User: How does this starting antibody Fv sit on its target, a bacterial antibiotic biosynthesis monooxygenase?

Target: MAFALIARWVARDGEQEAVLAALGALAEPSRAEPGCLQWEAHRDLDDHRAFVLYERYRDREAYEAHLASAHFERYARGDALDRLERRERQMLEPLGL

Starting design: VH: EVQLVQSGAEVKKPGASVKVSCKASGYTFTKPHLHWVRQAPGQGLEWIGYIYPYTGETTYRRKFQGRVTMTADTSTSTVYMELSSLRSEDTAVYYCARLPSQDQDGIYDSYWGQGTLVTVSS VL: DVQVTQSPSSLSASVGDRVTITCRSSQSLYSLNGKSQLSWYLHKPGKAPQLLIYEASTRASGVPDRFSGSGSGTDFTLTISSLQPEDFATYYCQQNYSIPWTFGQGTKVEIK

Predicted starting complex, target first:
Amino acid sequence: MAFALIARWVARDGEQEAVLAALGALAEPSRAEPGCLQWEAHRDLDDHRAFVLYERYRDREAYEAHLASAHFERYARGDALDRLERRERQMLEPLGL
Amino acid sequence: EVQLVQSGAEVKKPGASVKVSCKASGYTFTKPHLHWVRQAPGQGLEWIGYIYPYTGETTYRRKFQGRVTMTADTSTSTVYMELSSLRSEDTAVYYCARLPSQDQDGIYDSYWGQGTLVTVSS
Amino acid sequence: DVQVTQSPSSLSASVGDRVTITCRSSQSLYSLNGKSQLSWYLHKPGKAPQLLIYEASTRASGVPDRFSGSGSGTDFTLTISSLQPEDFATYYCQQNYSIPWTFGQGTKVEIK
Repeated sequence: MAFALIARWVARDGEQEAVLAALGALAEPSRAEPGCLQWEAHRDLDDHRAFVLYERYRDREAYEAHLASAHFERYARGDALDRLERRERQMLEPLGL
Repeated sequence: EVQLVQSGAEVKKPGASVKVSCKASGYTFTKPHLHWVRQAPGQGLEWIGYIYPYTGETTYRRKFQGRVTMTADTSTSTVYMELSSLRSEDTAVYYCARLPSQDQDGIYDSYWGQGTLVTVSS
Repeated sequence: DVQVTQSPSSLSASVGDRVTITCRSSQSLYSLNGKSQLSWYLHKPGKAPQLLIYEASTRASGVPDRFSGSGSGTDFTLTISSLQPEDFATYYCQQNYSIPWTFGQGTKVEIK
């Protein structure tokens, strides 16, 4: 079953440019994953410390493979996630409209 | 059954360090963050920080940055918290805990160690 | 940092009374998952804290029905519908929305 999410990453004060750089390093490898159908990162226009990701995967297993990937370990768990004051996710079912 | 078993009480002098252990069982040790929370006599609960045992990555409350070190040993399913440059204000019961987290799929419960009394006296 | 402030700091009540404790956050705790990231704990001397409520209103497993949580955003309430002798304890709210996690100062409930 197709699987999507919105993620919100809010950087600690002064960490937002490093988080942006890590998102930049994540983008191409994430999109290259066989099960990743869409991966997009955005900066919140009202809060420059906040980034919003829209991600879509073939199924739940493809999302789990993304979380287990070398690029997620290196650029998210080993870098960006430690720079956040919070992170949030909302899991979504694509409606195909 | 989930269990968090901590090392025994410690008495230390000011300026020393203390290392408290927390052995986990009954769950996949590497998946959830493990938190440390303390309570000084007559005071409320105070969050110290957490460790993600899978990667060893840590996050500490600013007041403890530079004095606290958390480590994980996956071969023994044990987390350690070391607090250095001890002061009398560090006298407290120290707890390791799994806490509810929106980022941890399926972590909607809480498990606490029994607590470790650390006494700092001259 | 997000602060959470409890009221009252202490209260005395009789067995069978309805008890209400409030917690106010300096920021909204409402998350993208549709839940406010606010927990309630019970803490007795000599014991580890016990989770009562998570995500503002969800009762933890094994917690009696007399405990309920309500509220969203910045204002939260823990209610004990009929106080029992074993409910003598200190109660804490705690936010897990933004690092650092923070606890309220606690509310001590004393049985008359």

Model: CDR-H2 lies against the target's Glu73, Arg77 and Asp82, while CDR-H3 reaches Arg60 and Arg89. CDR-L1 and CDR-L3 hydrogen-bond to a strand at Glu85, Arg86 and Glu88. All structures and binding changes here are computational predictions, not measurements.

H: and L: mark the heavy and light chains, and unprefixed residues are the target's. Numbering is sequential along each chain.

User: What does H:Glu57Arg do?

Model: This CDR-H2 glutamate presses against Asp82, another negative charge. The mutant is expected to be a much stronger binder and becomes the baseline. Arginine still touches Asp82 and forms a salt bridge with Asp79, despite nearby Arg83, while H:His33 gains a hydrogen bond to Asp82. Relief of acid-to-acid repulsion is the likely reason.

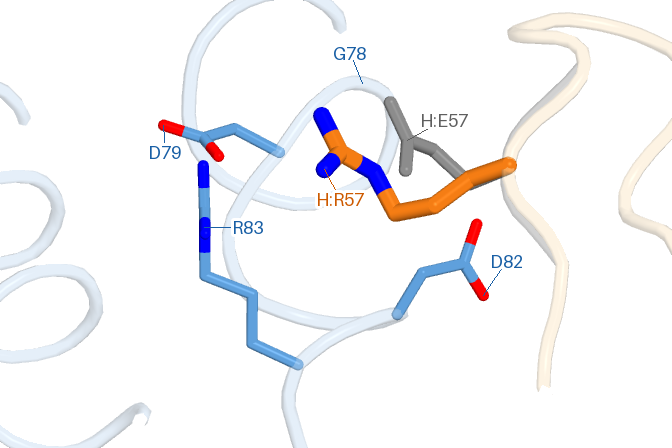
H:Glu57Arg beside Gly78, Asp79, Asp82 and Arg83, with the old side chain gray, the new one orange and target residues blue. These views use one predicted model apiece and draw its polar contacts as dashes; the text goes by what most predictions agree on, which may be fewer bonds.

User: What about H:Gln102Asp with L:Ser98His?

Model: H:Gln102 in CDR-H3 only grazes Arg87, Glu88 and Arg89, and L:Ser98 in CDR-L3 hydrogen-bonds to Glu85. A much weaker binder is expected, so the baseline stays. The mutant cannot be placed reliably on the target, leaving no contacts to show which mutation matters.

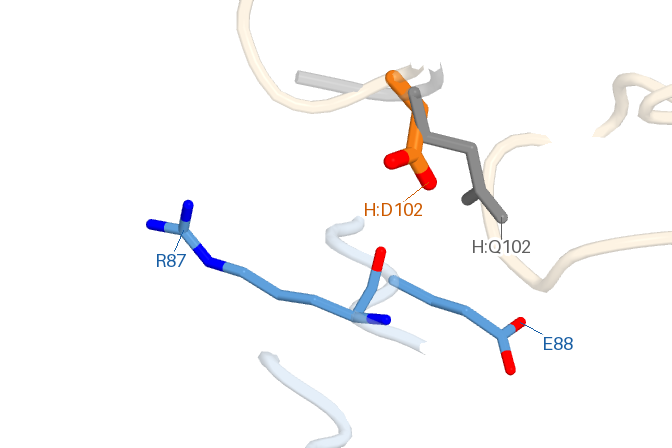
H:Gln102Asp overlaid on the baseline's pose, near Arg87 and Glu88.

User: And H:Tyr54Glu with H:Arg57Tyr?

Model: In CDR-H2, H:Tyr54 hydrogen-bonds to Glu73 and H:Arg57 pairs with Asp79. Predicted binding is about the same, and neither mutation is kept. The glutamate sits near the like charge of Glu73, while the new tyrosine hydrogen-bonds to Asp82's backbone and H:Tyr50 to Arg12. Gains and losses may cancel.

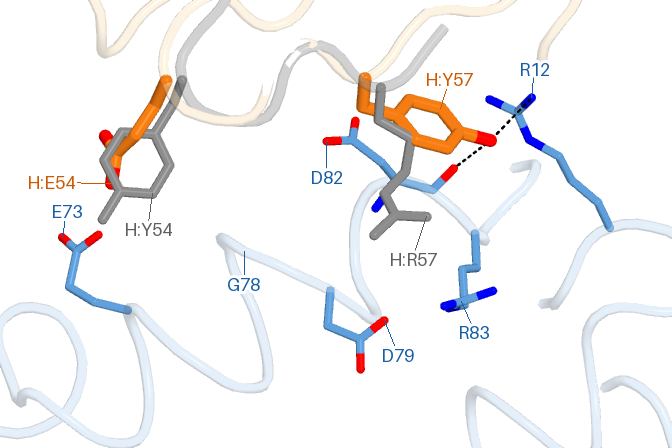
H:Tyr54Glu and H:Arg57Tyr with Arg12, Glu73, Gly78, Asp79, Asp82 and Arg83.

User: How does H:Tyr52Asn fare?

Model: This CDR-H2 ring rests on Arg77 and Asp82. The mutant is expected to be a stronger binder and is carried forward. Asparagine hydrogen-bonds to Asp82, as H:Thr55 now does, although H:His33 loses its bond there. H:Tyr50 also bonds to Arg12, and H:Tyr54 meets Arg77. A compact amide probably suits the carboxylate better than a bulky ring.

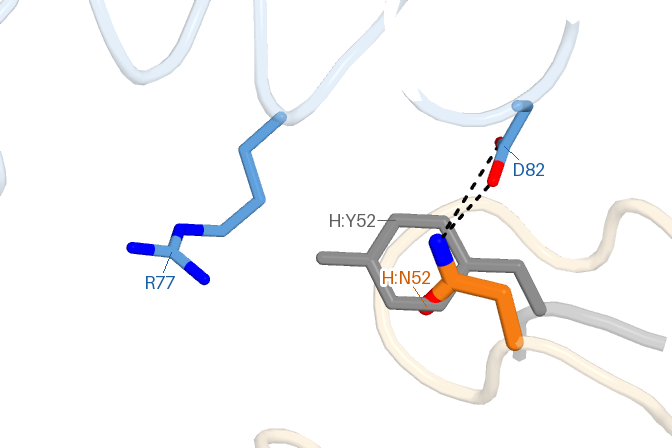
H:Tyr52Asn beside Arg77 and Asp82.

User: What happens with H:Asp105Ile?

Model: In the baseline, this CDR-H3 aspartate forms a salt bridge with Arg89. Expected binding hardly moves, so aspartate stays. Isoleucine lies against the same arginine, perhaps trading charge attraction for comparable packing.

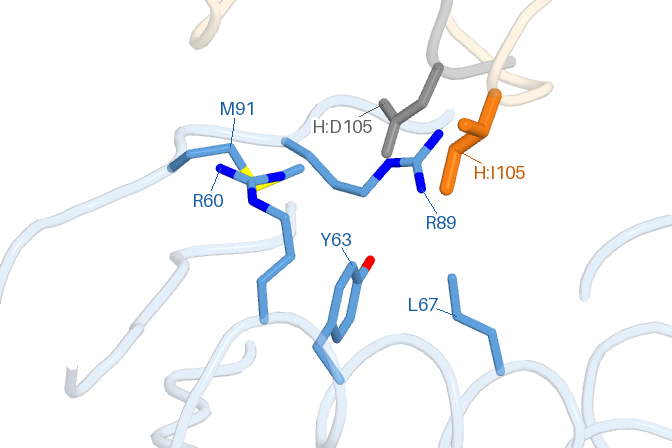
H:Asp105Ile among Arg60, Tyr63, Leu67, Arg89 and Met91.

User: And H:Asp103Glu together with L:Ser98Ala?

Model: H:Asp103 in CDR-H3 leans on Arg87, and L:Ser98 bonds to Glu85. The pair is expected to give a weaker binder and is dropped. Glutamate still touches Arg87, but alanine merely brushes Glu85 and Arg86. Losing the hydroxyl's bond is a plausible cause, though the two mutations cannot be separated.

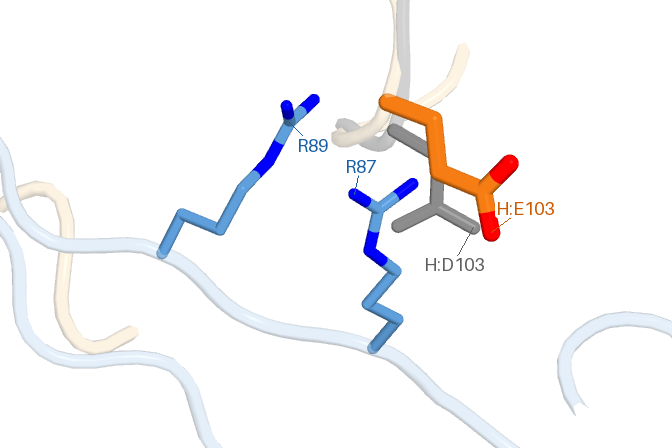
H:Asp103Glu near Arg87 and Arg89.

User: What about H:Asp103Leu alone?

Model: It replaces that same aspartate against Arg87. A stronger binder is expected, and this becomes the baseline. Leucine packs against Leu84 and Arg86, and its backbone hydrogen-bonds to Arg87, though H:Tyr50 loses its bond to Arg12 and H:Tyr54 leaves Arg77. A nonpolar side chain likely suits Leu84 and the hydrocarbon stem of Arg86.

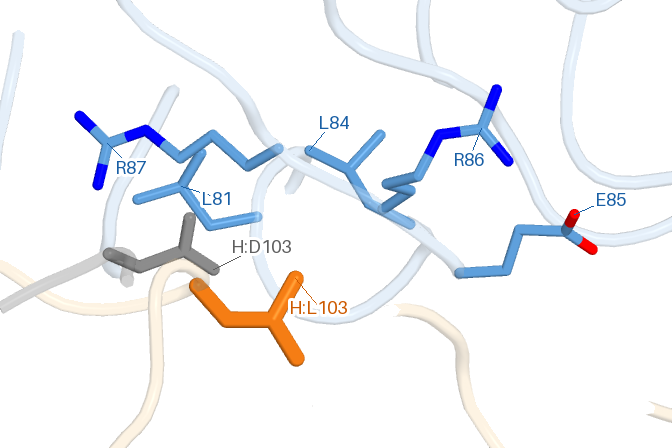
H:Asp103Leu with Leu81, Leu84, Glu85, Arg86 and Arg87.

User: What does H:Gln102Leu do?

Model: The glutamine skims the strand from Arg87 to Arg89. Predicted binding is essentially unchanged, and the baseline stands. Leucine makes similarly little contact, which may explain why. Elsewhere, L:Leu32 gains contact with Gln90 and L:Tyr97 loses a hydrogen bond to Glu88.

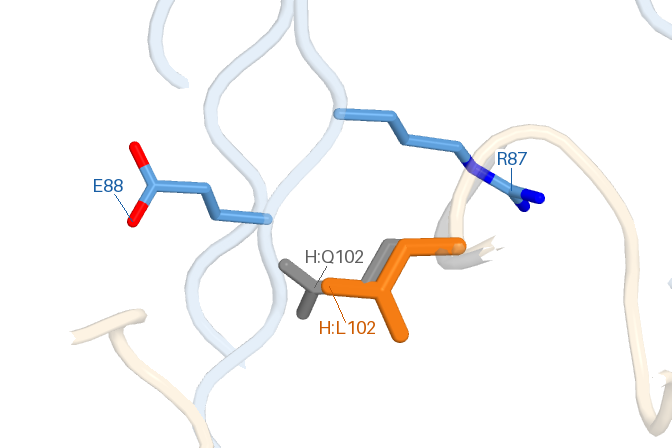
H:Gln102Leu near Arg87 and Glu88.

User: How about H:Lys31Arg?

Model: This CDR-H1 lysine has no lasting contact with the target. The mutant is expected to bind about as well and is not kept. Arginine finds no steady partner either, so the position seems peripheral.

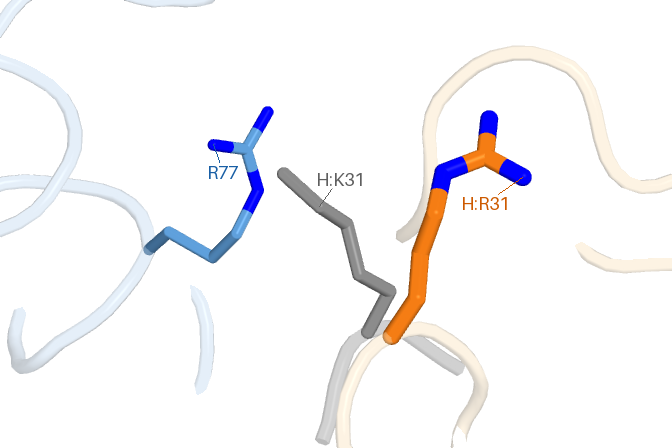
H:Lys31Arg with Arg77.

User: And H:Lys31Trp?

Model: Replacing the same unengaged lysine leaves predicted binding level, so lysine stays. Even tryptophan's large ring takes no hold on the target. L:Leu32 adds contacts with Arg89 and Gln90, without evident benefit.

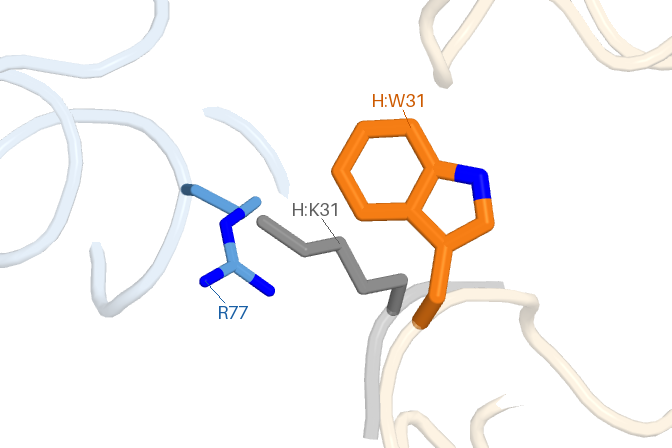
H:Lys31Trp with Arg77.

User: What comes of H:Thr55His?

Model: This CDR-H2 threonine touches Gly78 and hydrogen-bonds to Asp82. No real change in binding is expected, and the baseline holds. Histidine bonds to Gly78's backbone instead, while H:Tyr50 picks up a bond to Asp82 and H:Leu103 slips off Arg86. The exchanges appear to balance.

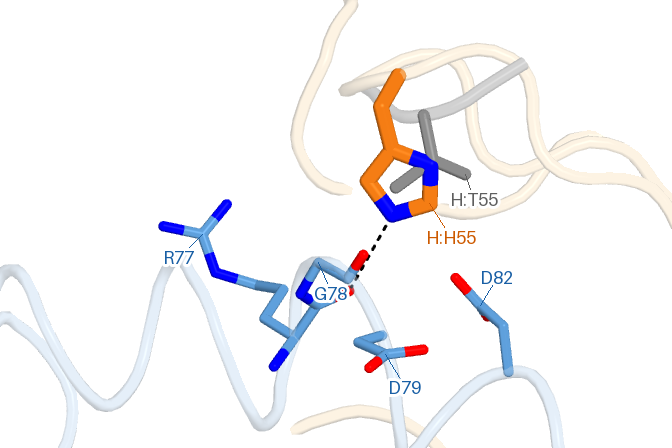
H:Thr55His beside Arg77, Gly78, Asp79 and Asp82.

User: And H:Thr30Asn?

Model: This CDR-H1 threonine just brushes Arg77. Modelled binding is similar, so the mutation is left out. Asparagine makes no persistent contact, and there is probably little to lose here.

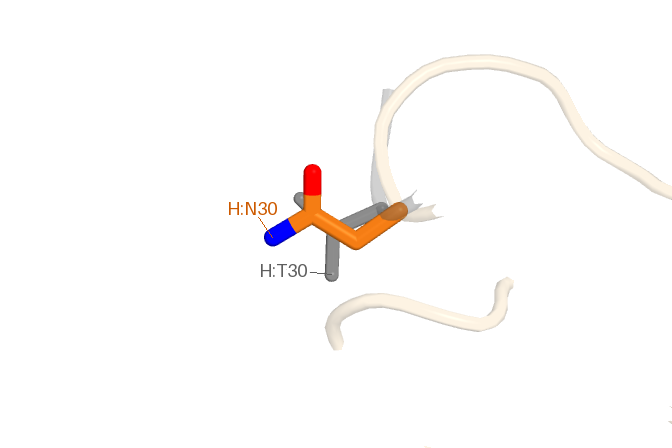
H:Thr30Asn, with no target residue close enough to draw.

User: What about H:Thr55Ser with H:Gln102Pro?

Model: The threonine contacts Gly78 and Asp82, and the glutamine lies at the fringe of the strand. This mutant is expected to be a stronger binder, and both mutations join the baseline. Serine keeps Gly78 but loses the Asp82 bond, and proline scarcely reaches Arg87 and Arg89. H:Tyr50 now bonds to and rests on Asp82, and H:Arg57 packs against Asp79. Serine may let its neighbours settle closer, or proline may stiffen CDR-H3, but neither can be credited alone.

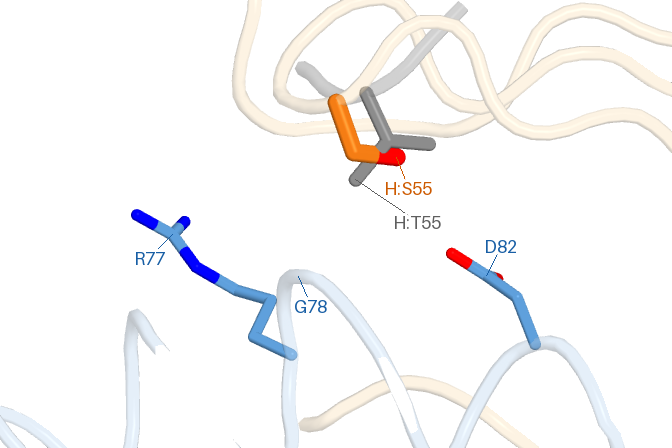
H:Thr55Ser beside Arg77, Gly78 and Asp82.

User: How does H:Arg57Lys compare?

Model: Arginine bonds to Gly78's backbone, touches Asp82 and forms the Asp79 salt bridge. The mutant is expected to be a comparable binder, so arginine remains. Lysine preserves the contacts with both aspartates, which apparently suffices, although the Gly78 bond and L:Ser98's contact with Arg86 disappear.

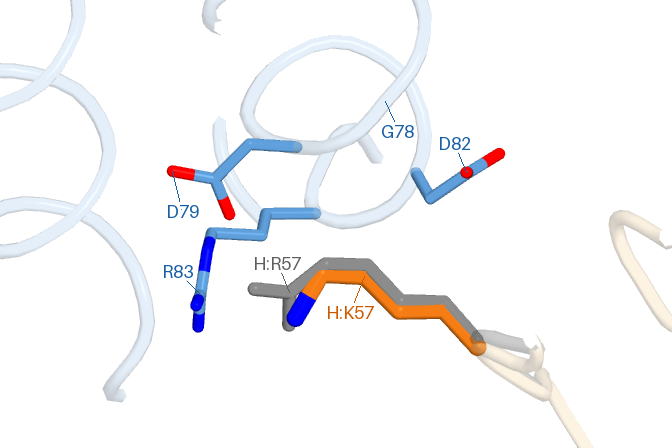
H:Arg57Lys with Gly78, Asp79, Asp82 and Arg83.

User: And H:Tyr50Leu with H:Arg57Asn?

Model: H:Tyr50 in CDR-H2 bonds to Asp82, while H:Arg57 spans Gly78, Asp79 and Asp82. Predicted binding stays about even, and neither mutation is adopted. Leucine makes no stable contact and H:His33 loses its Asp82 bond, but H:Asn57 and H:Ser55 each form one. Asp82 seems to accept different donors, and the Asp79 salt bridge looks dispensable in this combination.

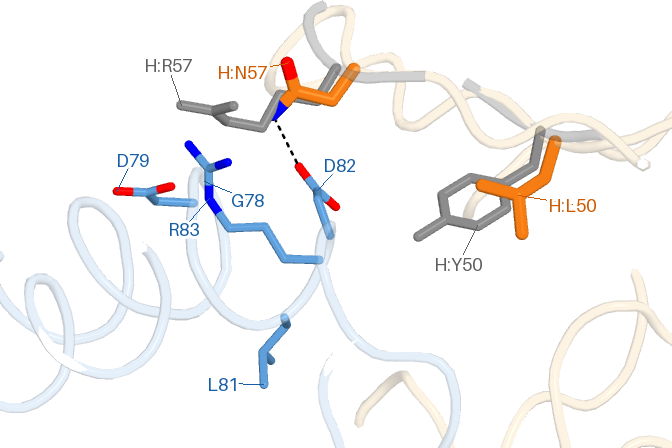
H:Tyr50Leu and H:Arg57Asn with Gly78, Asp79, Leu81, Asp82 and Arg83.

User: What does L:Ser98Thr do?

Model: Serine bonds to Glu85 and touches Arg86. Neither a stronger nor a weaker binder is expected, so serine stays. Threonine hydrogen-bonds to both the side chain and backbone of Glu85, suggesting that either hydroxyl residue serves.

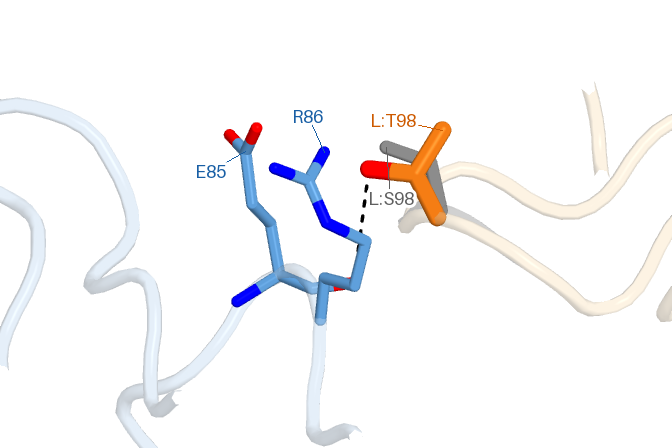
L:Ser98Thr beside Glu85 and Arg86.

User: Which design comes out best overall?

Model: The one carrying H:Tyr52Asn, H:Thr55Ser, H:Glu57Arg, H:Gln102Pro and H:Asp103Leu, which is expected to be a much stronger binder than the start.

Final design: VH: EVQLVQSGAEVKKPGASVKVSCKASGYTFTKPHLHWVRQAPGQGLEWIGYINPYSGRTTYRRKFQGRVTMTADTSTSTVYMELSSLRSEDTAVYYCARLPSPLQDGIYDSYWGQGTLVTVSS VL: DVQVTQSPSSLSASVGDRVTITCRSSQSLYSLNGKSQLSWYLHKPGKAPQLLIYEASTRASGVPDRFSGSGSGTDFTLTISSLQPEDFATYYCQQNYSIPWTFGQGTKVEIK

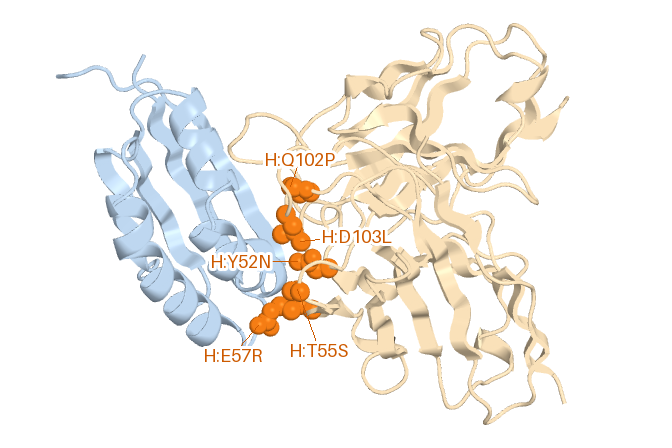
The final complex, with the target pale blue, the binder pale orange and side chains that differ from the start as orange spheres.

User: So what does this target want from a binder?

Model: The predictions favor hydrogen-bond donors around Asp82, supplied by H:His33, H:Tyr50 and a compact H:Asn52. At H:57, avoiding an acid seems to matter most: arginine and lysine both serve, as do tyrosine and asparagine within double mutants.

Along the strand, they favor nonpolar leucine over aspartate at H:103, although its backbone bond to Arg87 persists better than its side-chain packing. H:105 can meet Arg89 with either an acid or isoleucine. L:Leu32, L:Asn33 and L:Ile99 hold the strand through backbone hydrogen bonds, L:Tyr97 engages Glu88, and a small hydroxyl residue at L:98 suits Glu85.

Removing that hydroxyl or placing an acid at H:102 looks risky, though the evidence comes only from paired mutations. The substitutions at H:30 and H:31, which make no steady contact with the target, offer no predicted gain.